Designing a minibinder against a DUF2564 family protein

The target is a DUF2564 family protein from Paenibacillus sedimenti.

Target sequence: MTHQDSSWQSQNPVSSAQNSVDNVHNAVSHAMTHPTPQTIQEAQNAITQAERAIAQAKAHHDQPAVQQAQDSLNQEKSRLQSIQ

Starting binder: SNRELERVYVYVFNRTYEELRREGAFSSRAEAEKFGRLNIIPAARNYMRKVGAASLEELQASPRGREALRGIELEFVQAARGLLRLKLEQALQ

Co-folded model of the target and the binder:
Amino acid sequence: MTHQDSSWQSQNPVSSAQNSVDNVHNAVSHAMTHPTPQTIQEAQNAITQAERAIAQAKAHHDQPAVQQAQDSLNQEKSRLQSIQ
Amino acid sequence: SNRELERVYVYVFNRTYEELRREGAFSSRAEAEKFGRLNIIPAARNYMRKVGAASLEELQASPRGREALRGIELEFVQAARGLLRLKLEQALQ
């Protein structure tokens, strides 16, 4: 978080994966607070999108940031499962 | 970093559990701890990355870090109250 204005253009696949996992966290948190079929479906959609973004970042295989995004996504999937 | 996430979990859980217990969100402390790990750990990971903090001490050291700690607490409290609402709705059906 030391580079809030960092160059977006030079980090698109990794930054896209990180942003997608942030979106998952927000959607899952919303579903935990308001557990309805609609909020759960929105969280599932966000998870699918993050899986695609991480797959596209695989060109940077073994990068710590991509692995951290995958770990965070796996944890969010477990969190959503706890209310299904 | 798993050790630091655990330390944040313990800190947040200990600050929030008693009120949530009195509200009736959990049937046991064991349930609360399981739910707490599922909800506090992801929130801590998310907020710590966003503010650039690697430890509980770093979170406590700045206004932005302390604000992130409050955010982690709020996420857990709101999730627990969501669980309580779900339990109450299911009991009424």
């Amino acid at each position: 978080m030391t580079h809030q204005d960092s160059s977006w253009q030079s980090q698109n696949p990794v930054s896209s994966a990180q942003n997608s996992v942030d979106n998952v966290h927000n959607a899952v948190s919303h579903a935990m607070t308001h557990p309805t079929p609609q909020t759960i479906q929105e969280a599932q959609n966000a998870i699918t999108q993050a899986e695609r973004a991480i797959a596209q970042a695989k060109a940077h295989h073994d990068q710590p940031a991509v692995q951290q995004a995958q770990d965070s996504l796996n944890q969010e999937k477990s969190r959503l499962q706890s209310i299904q | 970093s798993n050790r630091e996430l655990e330390r944040v979990y313990v800190y947040v859980f200990n600050r929030t559990y008693e009120e949530l217990r009195r509200e009736g969100a959990f049937s046991s402390r064991a349930e609360a701890e399981k739910f707490g790990r599922l909800n506090i750990i992801p929130a801590a990971r998310n907020y710590m990355r966003k503010v650039g903090a690697a430890s509980l001490e770093e979170l406590q050291a700045s206004p932005r870090g302390r604000e992130a700690l409050r955010g982690i607490e709020l996420e857990f409290v709101q999730a627990a109250r969501g669980l309580l609402r779900l339990k109450l709705e299911q009991a009424l059906q």

Every structure and every shift in binding described here is a prediction, not a measurement.

The first trial is L38D in the binder, which produces far looser predicted binding than the starting design, our reference until something beats it. L38, in the binder's second helix, only grazes the target's S78, R79 and S82, yet with aspartate there the model cannot place the binder reliably. A charge may be costly in this partly covered spot.

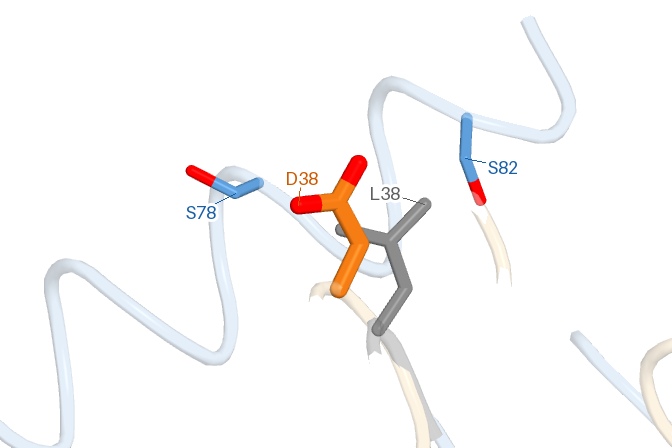
L38D beside target S78 and S82, with the old side chain in gray, the new one in orange and target residues in blue. Throughout, dashed lines are the polar contacts of just the one model drawn; a bond that most other predictions lack is treated as absent in the text.

Next is P42H: predicted binding drops steeply against the reference. The proline, also in helix 2, rests against target Q75 and R79, while the histidine variant finds no convincing bound position. The larger ring may simply not fit.

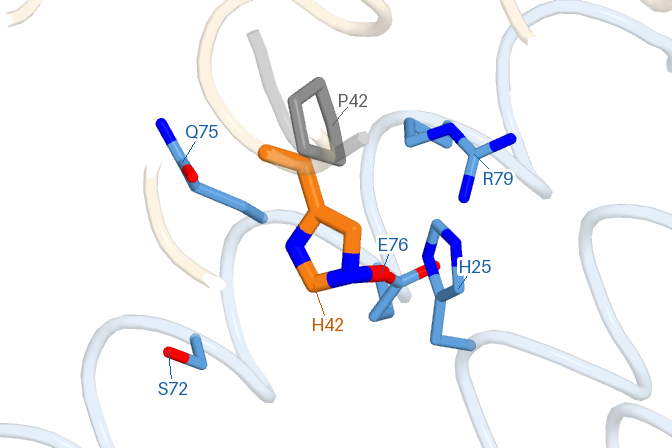
P42H with target H25, S72, Q75, E76 and R79.

The L38S variant's computed affinity sinks far below the reference, and its placement on the target is uncertain. Serine is small, polar and uncharged, which suggests that losing leucine's hydrophobic side chain is harmful in itself, however light its contacts look.

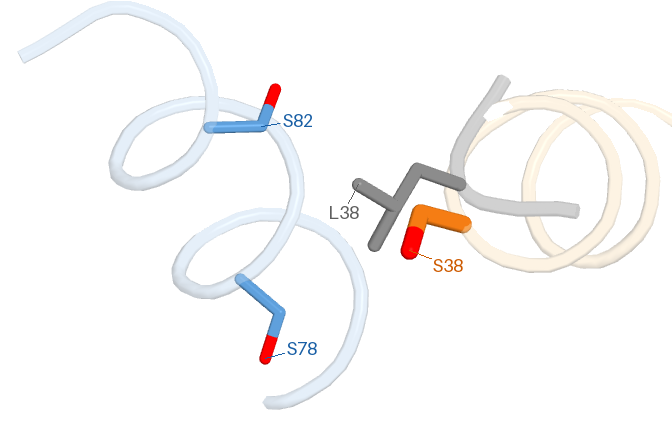
L38S near target S78 and S82.

In terms of predicted binding, E75V is a large step backward. The binder's E75, in helix 4, hydrogen-bonds to target H25 and S29 and lies against the histidine. Valine's side chain cannot make those bonds, which probably explains why no dependable complex emerges.

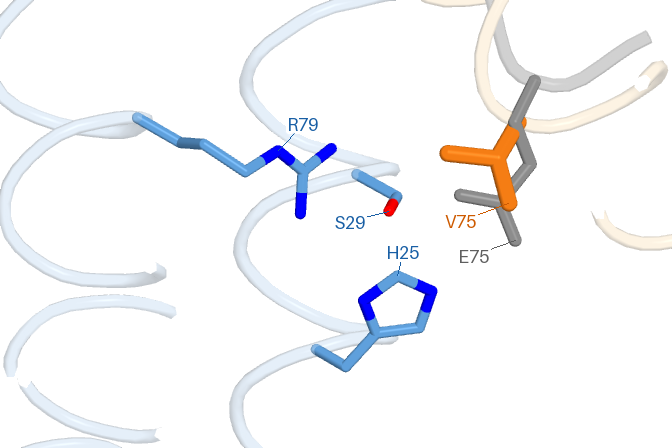
E75V facing target H25, S29 and R79.

Modelled with the target, the F35W variant appears to be a stronger binder, and it becomes the reference. Phenylalanine at this helix 2 position touches target M32. Tryptophan keeps that contact and also reaches target I83, so its broader ring plausibly covers more hydrophobic surface.

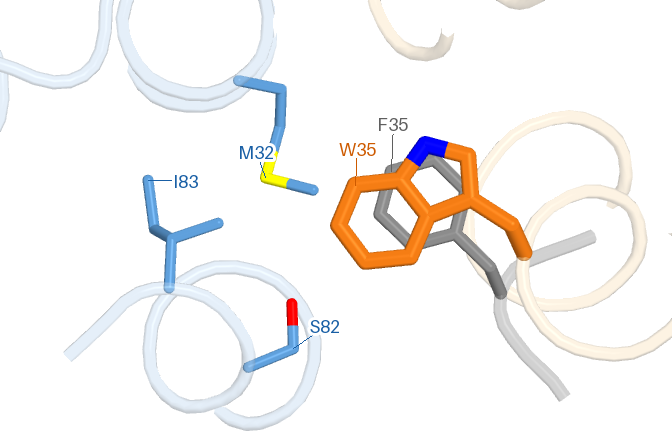
F35W with target M32, S82 and I83.

E4D, compared with the new reference, gives about the same predicted binding and is not kept. Neither acid makes lasting contact with the target from this site in helix 1. Elsewhere, binder K50 comes to rest on target D22, with no evident benefit.

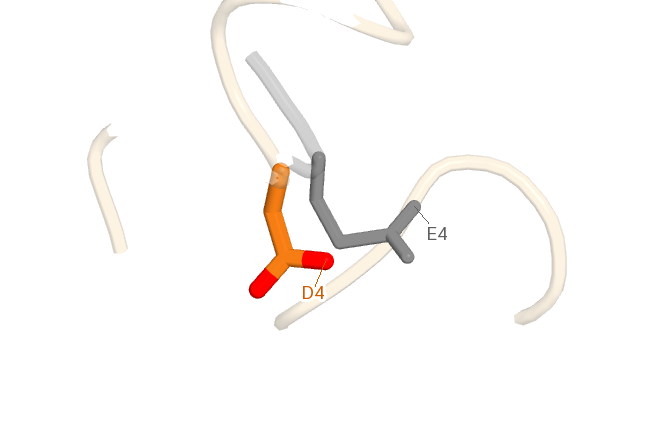
E4D, with no target residue near enough to show.

Then comes P42D: modelled binding is sharply down. Proline's contacts with target Q75 and R79 give way to an unresolved complex. An acid might seem a natural partner for that arginine, but this spot may be too tight or too sheltered from water for it.

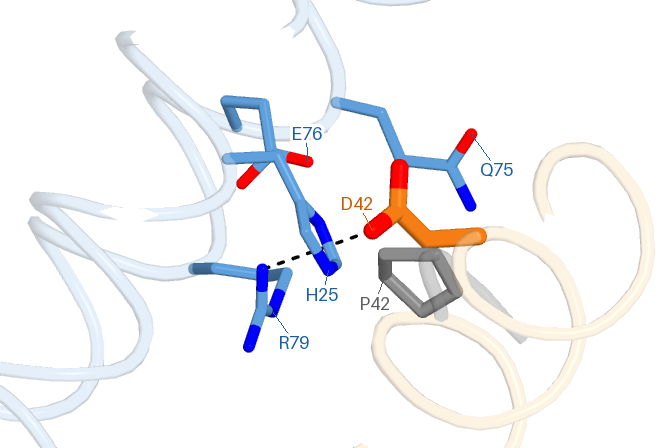
P42D among target H25, Q75, E76 and R79.

The N39E variant's affinity is expected to fall far below the reference. The binder's N39, in helix 2, hydrogen-bonds to target R79. Glutamate could in principle form a salt bridge there, but no credible bound arrangement appears. Its extra length, its charge or both may be at fault.

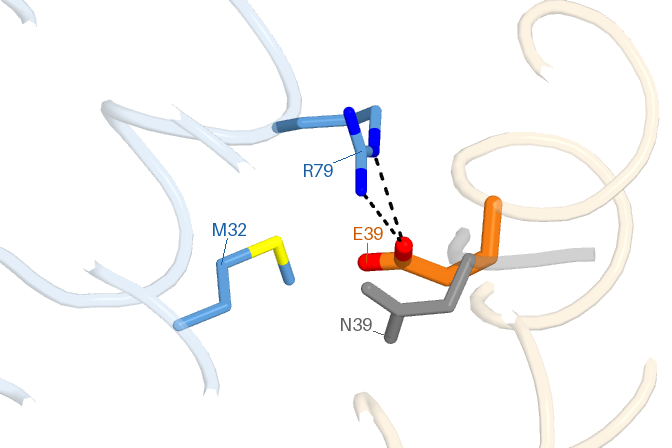
N39E beside target M32 and R79.

For computed binding, N39T is a major setback, and it leaves the binder's position in doubt. Threonine is polar, but it is shorter than asparagine and branches next to the backbone, so it probably cannot reproduce the hydrogen bond to target R79.

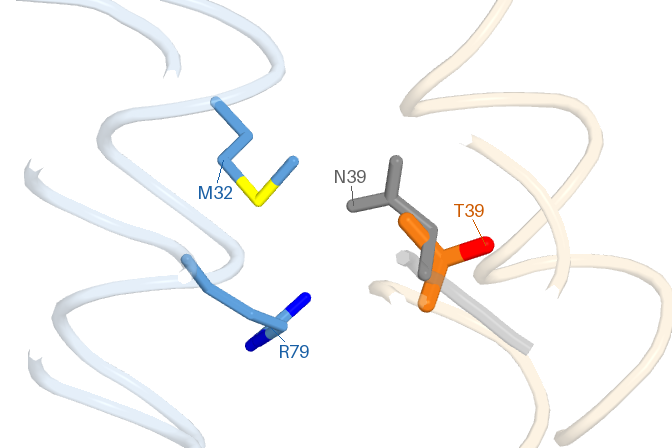
N39T beside target M32 and R79.

The R85S variant, modelled in the complex, seems no different as a binder, so the reference stands. Arginine reaches from helix 4 to hydrogen-bond with the backbone of target T33, whereas serine makes no persistent contact. That bond apparently contributes little.

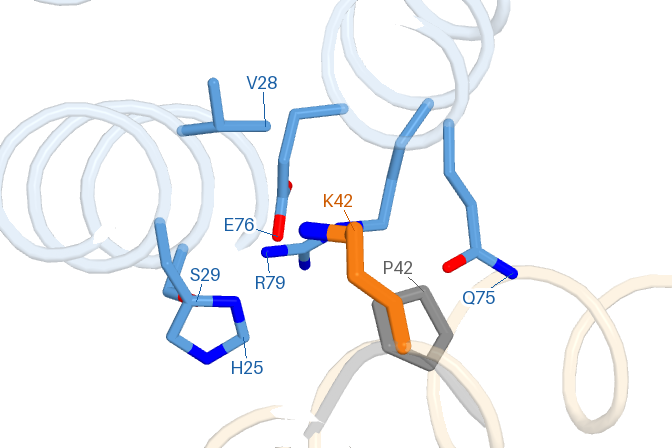
P42K, overlaid on the earlier design's pose, with target H25, V28, S29, Q75, E76 and R79.



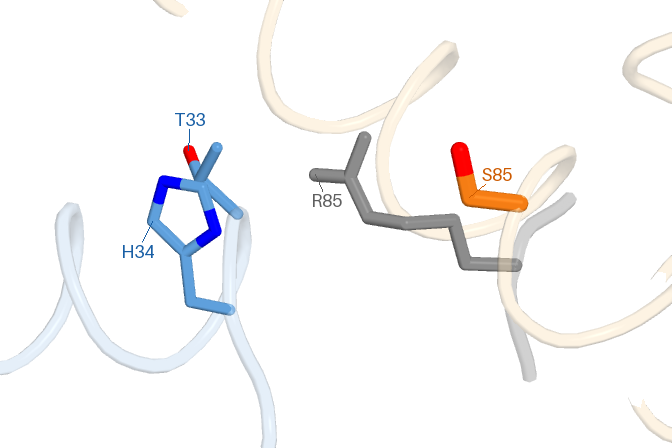
R85S near target T33 and H34.

L38I produces looser predicted binding than the reference. Leucine brushes target R79 and S82, while isoleucine sits more firmly on R79, so the contacts do not readily explain the loss. Shape may matter as well as hydrophobicity, since isoleucine branches closer to the backbone and suits a helix less well.

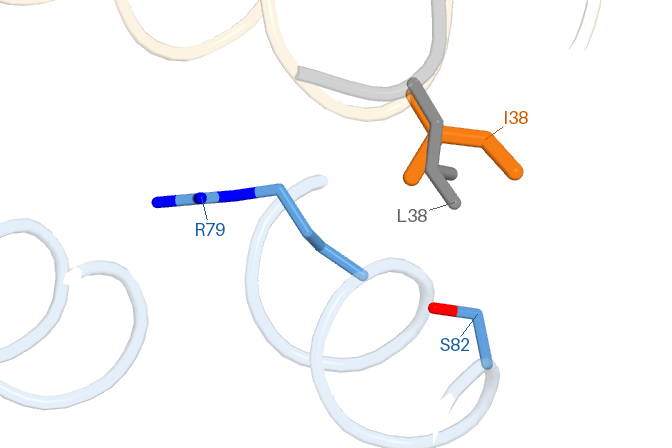
L38I with target R79 and S82.

Now R49K, in helix 2: predicted binding is down. Lysine preserves the salt bridge to target D22, but binder N46 loses its hydrogen bond to the same aspartate. Arginine's broad tip may support a local geometry that charge alone does not.

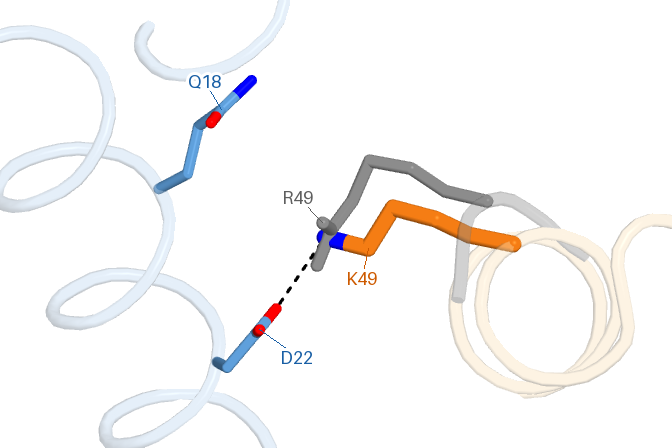
R49K facing target Q18 and D22.

The P42I variant's modelled affinity ends up far below the reference. Where proline nestles against target Q75 and R79, isoleucine yields no trustworthy complex. Since this side chain is hydrophobic, size looks a likelier problem than polarity alone.

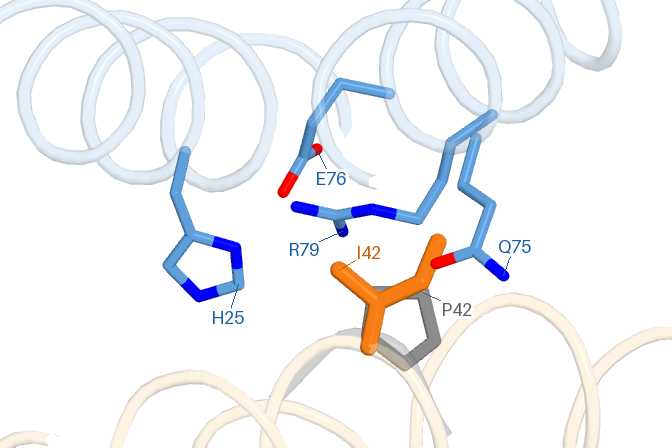
P42I among target H25, Q75, E76 and R79.

In predicted binding, N39Q is a step back from the reference. Glutamine retains the hydrogen bond to target R79 and lies against it too. Meanwhile, binder R45 gains contact with target S72, and binder Q78 loses contact with target T33. The longer amide may keep its partner by nudging the interface out of position.

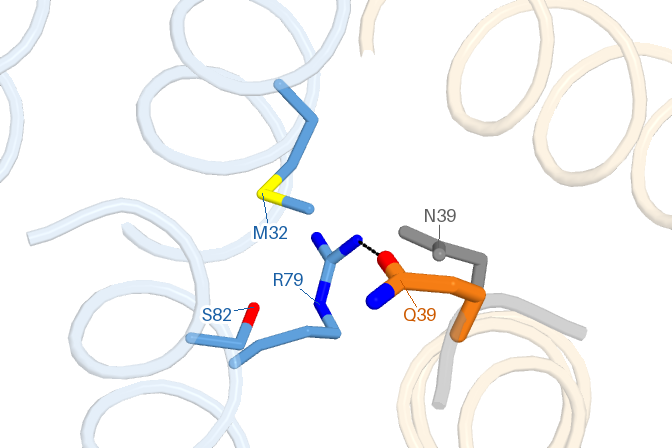
N39Q with target M32, R79 and S82.

Modelled with the target, the P42A variant looks a much stronger binder and becomes the reference. Alanine still touches target R79 but no longer target Q75. That glutamine now hydrogen-bonds to the binder's backbone at R37 and L38 and rests against binder I41. Binder R45 gives up its bond to it, and binder Q78 leaves target T33.

A likely reading is that the small side chain lets the target's Q75 settle against helix 2. Alanine also restores the backbone NH that proline lacks, which may make the helix more regular.

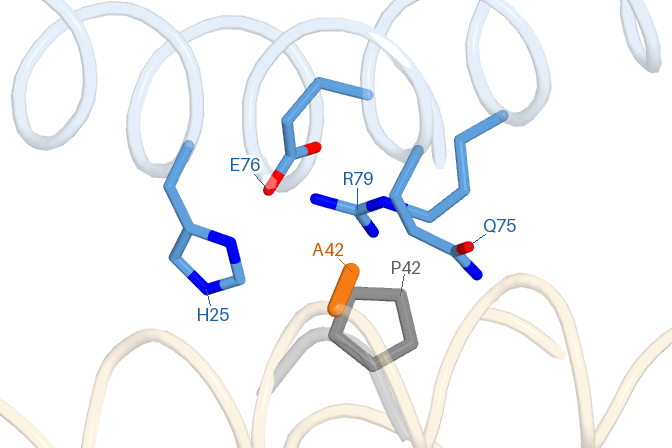
P42A among target H25, Q75, E76 and R79.

N46F produces tighter predicted binding than the reference and is carried forward. Asparagine, in helix 2, hydrogen-bonds to target D22 and touches target H25. Phenylalanine lies against both, and binder K50 gains a salt bridge to D22. The ring's wider contact and the new charge pair seem to outweigh the lost bond.

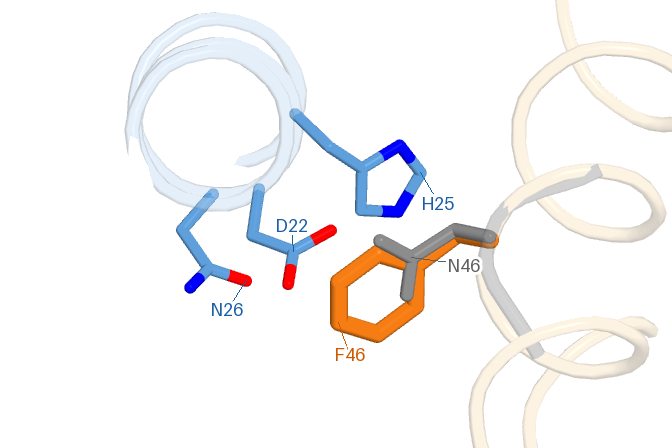
N46F with target D22, H25 and N26.

At the same position, F46R: computed binding is far down. Arginine forms a salt bridge with target D22 and still touches target H25, but binder E75 loses its hydrogen bond to target S29, and binder W35 parts from target S82. An attractive local pairing may come at the expense of the wider fit.

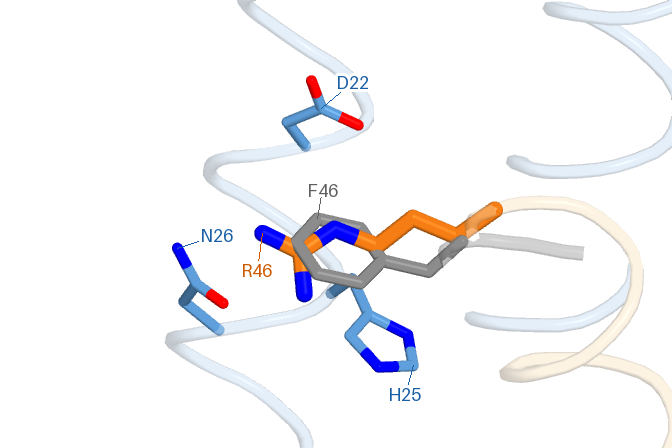
F46R with target D22, H25 and N26.

The best design is F35W+P42A+N46F, predicted to bind far better than the start, with a confidently modelled interface.

Final binder: SNRELERVYVYVFNRTYEELRREGAFSSRAEAEKWGRLNIIAAARFYMRKVGAASLEELQASPRGREALRGIELEFVQAARGLLRLKLEQALQ

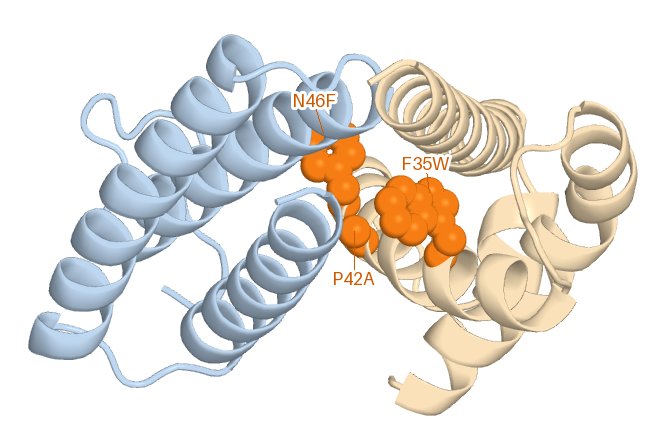
The final complex, with the target in pale blue, the binder in pale orange and the side chains of F35W+P42A+N46F as orange spheres.

The predictions favor an interface carried by binder helix 2, with support from helix 4. They prefer aromatic rings at binder positions 35 and 46: tryptophan against target M32, S82 and I83, and phenylalanine against target D22 and H25. Between these, near target Q75 and R79, they favor leucine at 38, asparagine at 39 and a small alanine at 42. Binder R49 is worth keeping for target D22, as is binder E75 for target H25 and S29, while positions 4 and 85 tolerate the changes tried.

The models argue against larger or charged side chains at binder position 42, polar ones or isoleucine at 38, even close relatives of asparagine at 39, arginine at 46, lysine at 49 and valine at 75. On this target, fit appears to count for more than adding an opposite charge.